# Mutating a minibinder against ATP synthase subunit delta

The target is ATP synthase subunit delta from Eubacteriales, possibly a single domain of it: MTVTAQNYALVLGELNLDEQQIKAAETLLRENPLLTQVLSDPRVRFAEKEKCLDRIFTPPFSSFMKVLCKHERVYALTEIFEAYQDLCRQKAGTVQAQLLCVEPPSAEQTEKMRAFVKKKFGAVNVELDIAVQPDLLGGFILRCGDCEYDRSVKGKLDKLQQKLTGEVK

Starting minibinder: MSRDERRAREYAELQKMARKEMKEIKKELKKAEENGGSEEEIKFLKKQLKVQMIPLEIFQTQYNIYKQRVKEERRRRR

Modelled complex:
Amino acid sequence: MTVTAQNYALVLGELNLDEQQIKAAETLLRENPLLTQVLSDPRVRFAEKEKCLDRIFTPPFSSFMKVLCKHERVYALTEIFEAYQDLCRQKAGTVQAQLLCVEPPSAEQTEKMRAFVKKKFGAVNVELDIAVQPDLLGGFILRCGDCEYDRSVKGKLDKLQQKLTGEVK
Amino acid sequence: MSRDERRAREYAELQKMARKEMKEIKKELKKAEENGGSEEEIKFLKKQLKVQMIPLEIFQTQYNIYKQRVKEERRRRR
């Protein structure tokens, strides 16, 4: 894996494209080698390559392909997609988390919790399963893997009650 | 054979390859439509056909460029 291919794969990852869109584009290019041959052909004017890409793809992916054509890097396209898939596999360690709330969280609260899980566990994507439990009285419980983060009022009261009960015993 | 003649021949072969590929896709599409192929298969084949037309058009343009250069060179040598 060349440094050049890795750098282009990082750029591709930063475009925030739907993974399905990139997979579809990769499949289309792999299934149409004459298209790739046109894009690699130095005798074909760059303007014609731009028109070709605009007929097939949309921004920002079409713009990415235009950069590859302009810098004569289309030959590395297979390696670039492989590097991109490797980056996706590293980042798509999808973390499943369960959030227990008193009330359904707002979109803002959901995104804040998603960001917390991403940062805490180094995940790119979080599958957040939200369940409503009014008996928590307040706060939340976050379950992720073997970890549980109990920030509920019920949890605090249970700890206090357990401490008082255990001390009498 | 001049460089321009060789290039014209190369693009003629590429046009032939593109036409052959389009013919195979059309055959598969007809077969799928007649044999009740899935909607996804038919949609995929129609898209493949549209995409394959683009290389064909570009190879035709390139062929015409070099063919014209060969004609001009022959005219000058008379």

All structures and outcomes here come from computational prediction, not from experiment.

1. R7Y+Q62L is predicted to be very harmful. In the starting binder, R7 rests against target R43 despite their like charges, while Q62 hydrogen-bonds to the R43 backbone and touches target V44. Leucine's side chain cannot make that bond, which may matter, but the mutant cannot be placed reliably on the target.

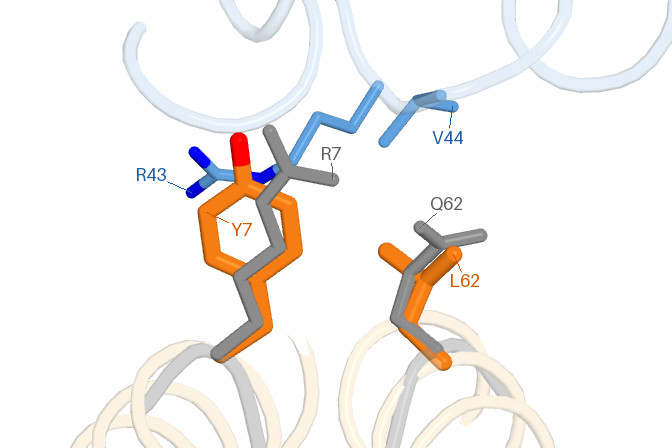
R7Y+Q62L overlaid on the earlier pose near target R43 and V44, with old side chains gray, new ones orange and target residues blue. The close-ups each come from a single predicted structure, whose polar contacts are dashed; the description keeps to bonds found in a majority of the models.

2. E21A+I54T+N64A has much lower predicted affinity than the start. Of these binder residues, only I54 makes steady contact, against target C52, R55 and I56. Threonine offers less nonpolar surface, but without a dependable model of the complex, the loss cannot be assigned to it.

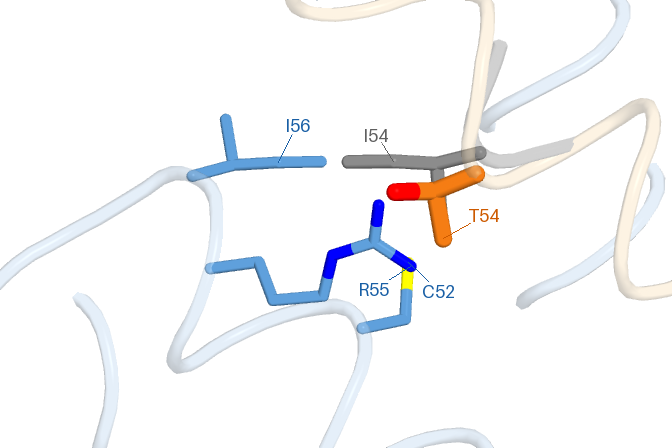
I54T overlaid on the earlier pose, with target C52, R55 and I56.

3. M17L+P55E is predicted to do great harm. Binder M17 lies against target L34, and P55 against target L34 and L35. No clear binding mode emerges, plausibly because glutamate brings a charge to this greasy patch.

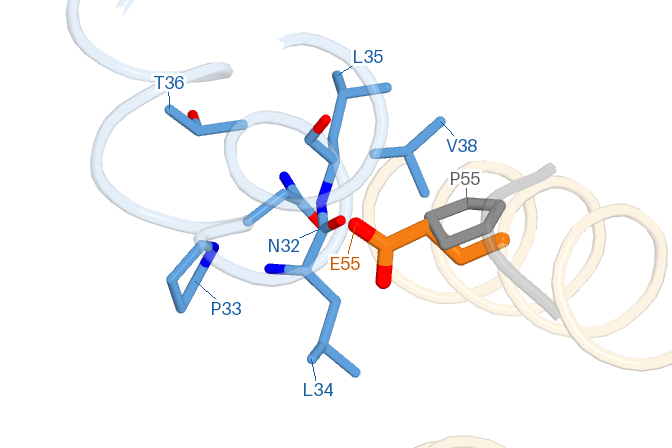
P55E overlaid on the earlier pose, with target L34, L35 and V38.

4. Y11W+Q48S sharply lowers predicted affinity. Binder Y11 hydrogen-bonds to D41 and R43 in a target loop, whereas Q48 only grazes target E31 and N32. The bulkier tryptophan may fit the loop poorly, though the mutant's placement is too uncertain to tell.

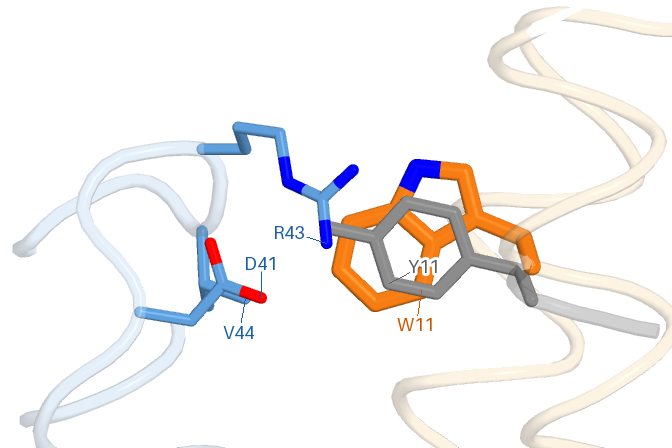
Y11W beside target D41, R43 and V44.

5. R7A+L14I+E57L is predicted to be harmful. Binder I14 gains packing against target Q37, but A7 hardly reaches target R43, and L57 gives up the salt bridge to target R55. Binder M17 also leaves target L34. These losses seem to outweigh new packing elsewhere.

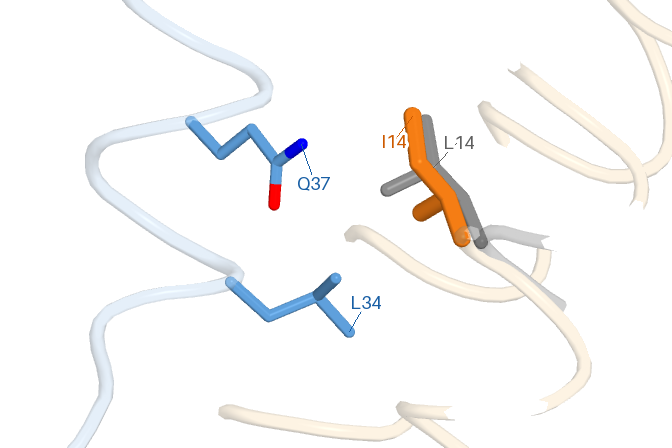
L14I beside target L34 and Q37.

6. R7N+K50L is predicted to be helpful. Binder N7 hydrogen-bonds to target R43, replacing a close approach of two positive charges, while L50 only brushes target R55. Binder K47 also gains a hydrogen bond to the backbone of target I56. Relief of repulsion is a plausible cause, though neither mutation is tested alone. Both are carried forward.

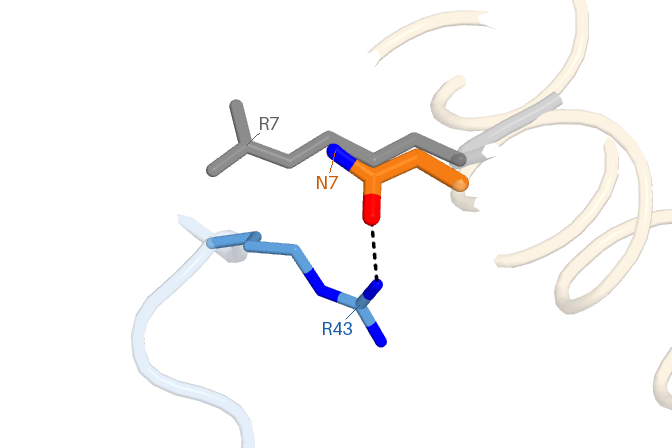
R7N beside target R43.

7. E13M+Q52N+P55A has higher predicted affinity than mutant 6 and becomes the best design so far. Binder position 13 stays off the target, N52 keeps the hydrogen bond to target N32, and A55 makes lighter contact than proline did. Meanwhile, binder F44 settles against target T27 and L28, and Q48 against target N32. Removing a proline may let the second helix sit better.

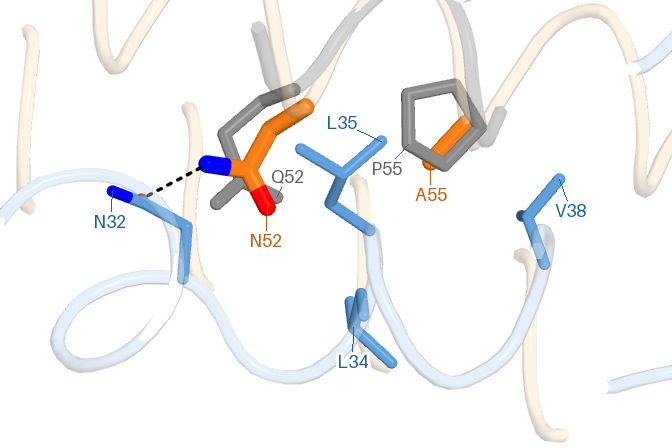
Q52N+P55A beside target N32, L34, L35 and V38.

8. E10D+V51Y+N52Q is predicted to be very harmful relative to mutant 7. Each mutated residue keeps its partners, yet binder K47 loses its hold on target I56, and Q48 its hydrogen bond to target N32. Tyrosine may be too large for valine's place among target L28, L35 and I56, pushing its neighbours away.

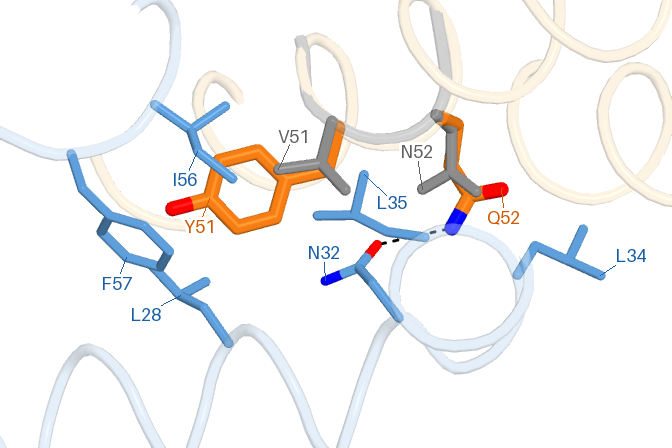
V51Y+N52Q beside target L28, N32, L35 and I56.

9. With E10Q+Q62M, predicted affinity is far lower, and no trustworthy complex results. The binder's side chains change little in size, but glutamine lacks the charge for E10's salt bridge to target R43, and methionine cannot replace Q62's hydrogen bond to that residue's backbone. Either loss could be responsible.

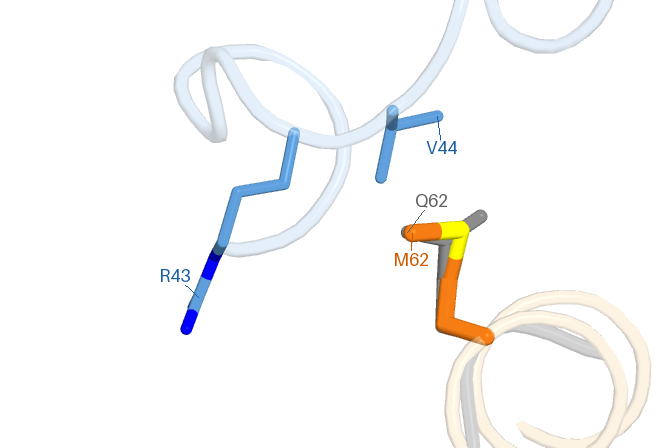
Q62M overlaid on the earlier pose, with target R43 and V44.

10. I58K+F59K is predicted to be severely harmful. Binder I58 nestles among target V38, V44 and C52, and F59 covers target L34, Q37 and V38. Burying two charges on this largely nonpolar surface should be costly, which may explain why the mutant finds no convincing position.

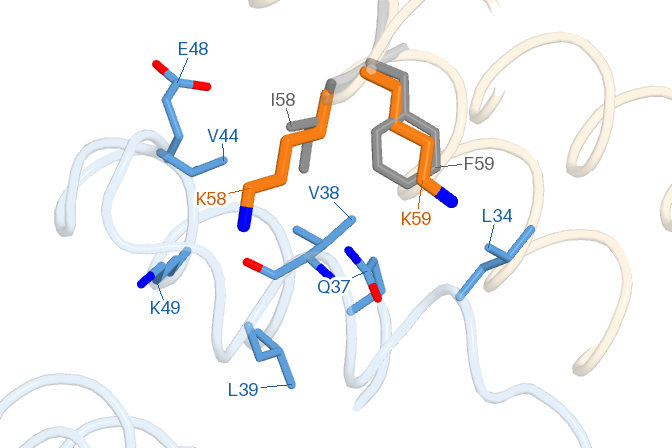
I58K+F59K overlaid on the earlier pose, with target L34, Q37, V38 and V44.

11. Y11F+I58D greatly lowers predicted affinity. Binder F11 still leans on target R43 but loses tyrosine's hydrogen bonds. D58 keeps only target V38 of isoleucine's partners, and binder Q62 loses its bond to the R43 backbone. A short, charged residue in a hydrophobic site is the likelier cause.

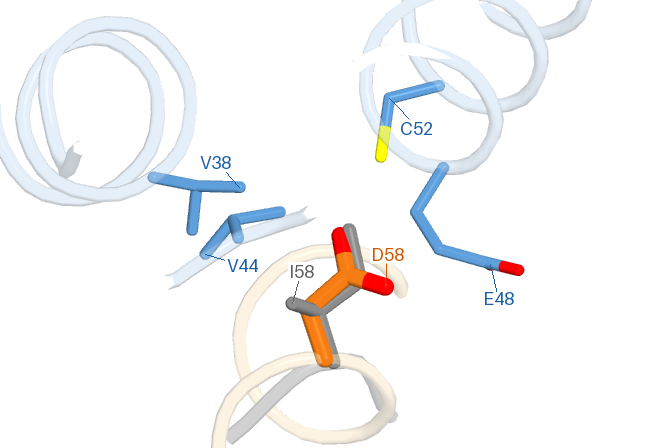
I58D beside target V38, V44, E48 and C52.

12. F44M+E57A+Q62Y is predicted to be highly harmful. The binder shifts, and none of the new residues holds a steady contact. Gone are the packing against target T27 and L28, the salt bridge to target R55 and the bond to target R43's backbone, so no single cause stands out.

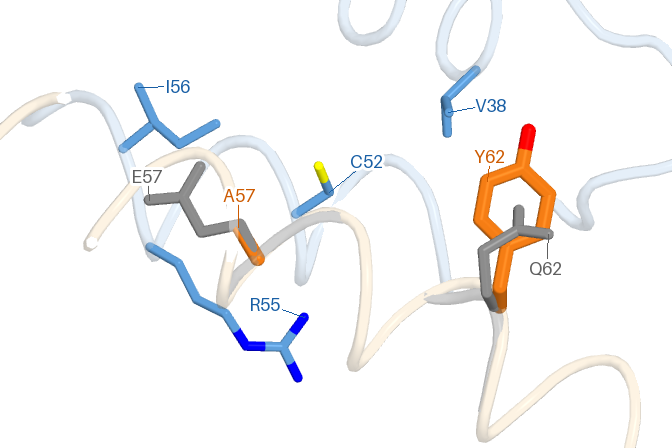
E57A+Q62Y near target V38, C52, R55 and I56, with the old binder overlaid on the new pose.

13. For E57Y+F59Y, predicted affinity is much lower. The first mutation removes the charge that pairs with target R55, and the second adds a hydroxyl to a ring lying against target L34, Q37 and V38. Both could hurt, but the modelled complex is too uncertain to show how.

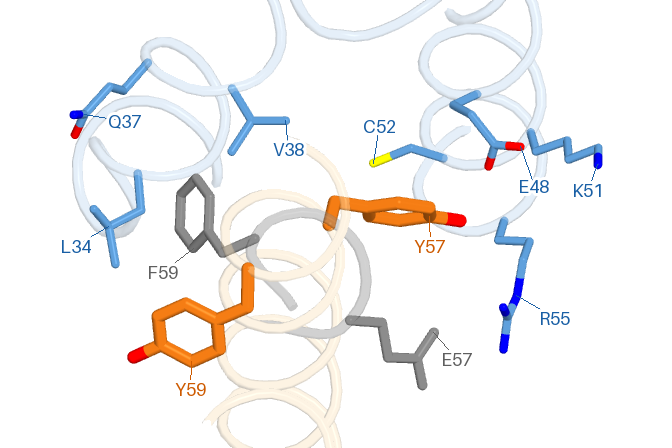
E57Y+F59Y beside target L34, Q37, V38 and R55.

14. Y11D+K47M+Q48Y is predicted to be very harmful. Binder D11 forms a salt bridge with target R43, and Y48 a hydrogen bond with target E31. However, D11 sits near the like-charged target D41, M47 lets go of target I56, and binder F44 and F59 both lose packing. The new bonds apparently cannot repay these costs.

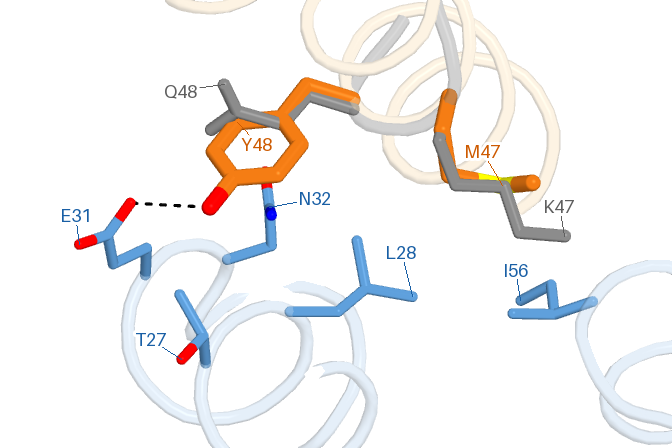
K47M+Q48Y beside target L28, E31, N32 and I56.

15. Y11F+E21M+K47R is predicted to be harmless but no help, so mutant 7 remains the best design so far. Binder R47 keeps the bond to target I56's backbone, and M21 merely skims target E31 and N32. F11 retains only its packing against target R43, suggesting that the hydroxyl is dispensable and that I58D drives the loss in mutant 11.

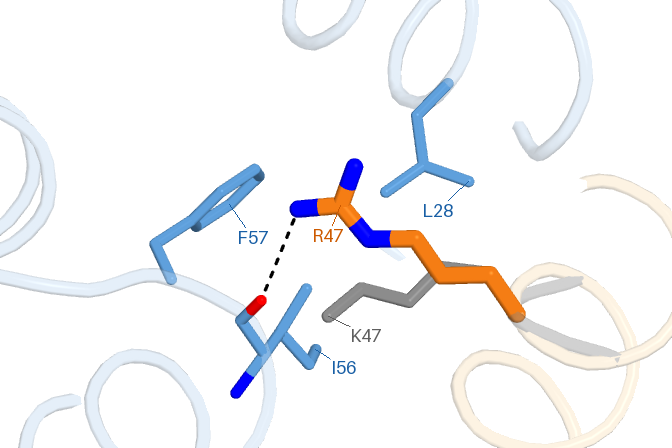
K47R beside target L28, I56 and F57.

16. K47L+M53A+I54T leaves predicted affinity about unchanged and is not kept. Binder L47 holds target L28 but loses I56, and A53 gives up a marginal contact. T54 also loses target I56 but hydrogen-bonds to target R55, which binder L50 now rests against. These gains may compensate. I54T is thus tolerated here, so the harm in mutant 2 may depend on its other mutations or its earlier background.

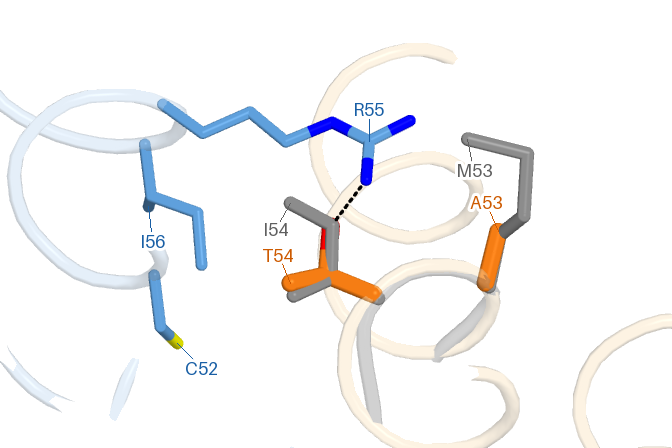
M53A+I54T beside target C52, R55 and I56.

17. L14M+E57K+F59Y is predicted to be strongly harmful and yields no reliable complex. Binder L14 is peripheral, near target L34 and Q37, so suspicion falls on the others. E57K turns attraction to target R55 into likely repulsion, and F59Y again brings a hydroxyl to a mostly nonpolar patch.

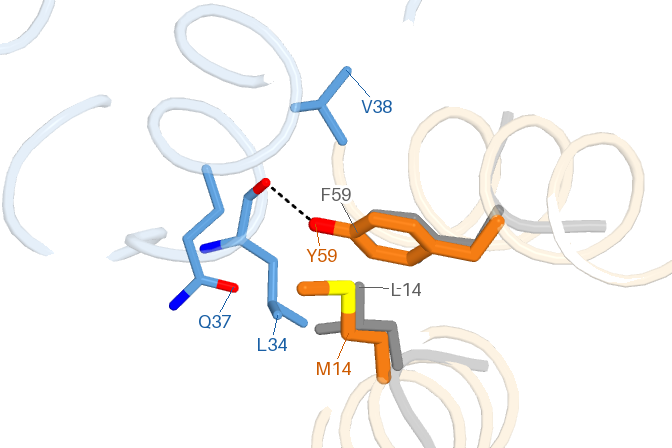
L14M+F59Y beside target L34, Q37 and V38.

The best design overall is mutant 7, which carries R7N+E13M+K50L+Q52N+P55A and has far higher predicted affinity than the start: MSRDERNAREYAMLQKMARKEMKEIKKELKKAEENGGSEEEIKFLKKQLLVNMIALEIFQTQYNIYKQRVKEERRRRR

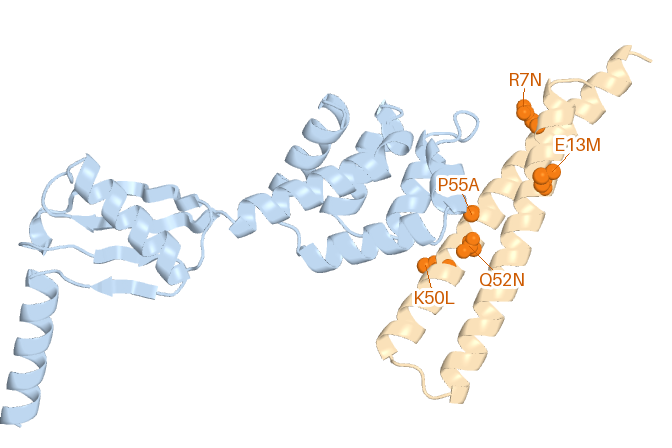
The final complex, with the target pale blue, the binder pale orange and side chains that differ from the start as orange spheres.

The predictions favor a hydrophobic core on the binder's second helix, where V51, I54, I58 and F59 cover target L28, L34, L35, V38, V44, C52 and I56, with binder F44 extending the contact. Within the binder, they favor a compact side chain at 51, an aliphatic one at 58, phenylalanine at 59 and alanine over proline at 55. Position 54 can accept threonine in at least one setting.

Around that core, they favor polar partners for the target's arginines: a neutral hydrogen-bonding residue at binder position 7, glutamate at 10 and glutamine at 62 for target R43, and glutamate at 57 for target R55. The amides of binder Q48 and N52 suit target N32. Binder position 11 accepts tyrosine or phenylalanine, and 47 accepts lysine, arginine or leucine.

The predictions disfavor charge at binder positions 55, 58 and 59, extra bulk at 11 and 51, aspartate at 11, tyrosine at 59, and every tested replacement of E57 or Q62. Because the mutations always come in groups, each of these preferences remains an inference.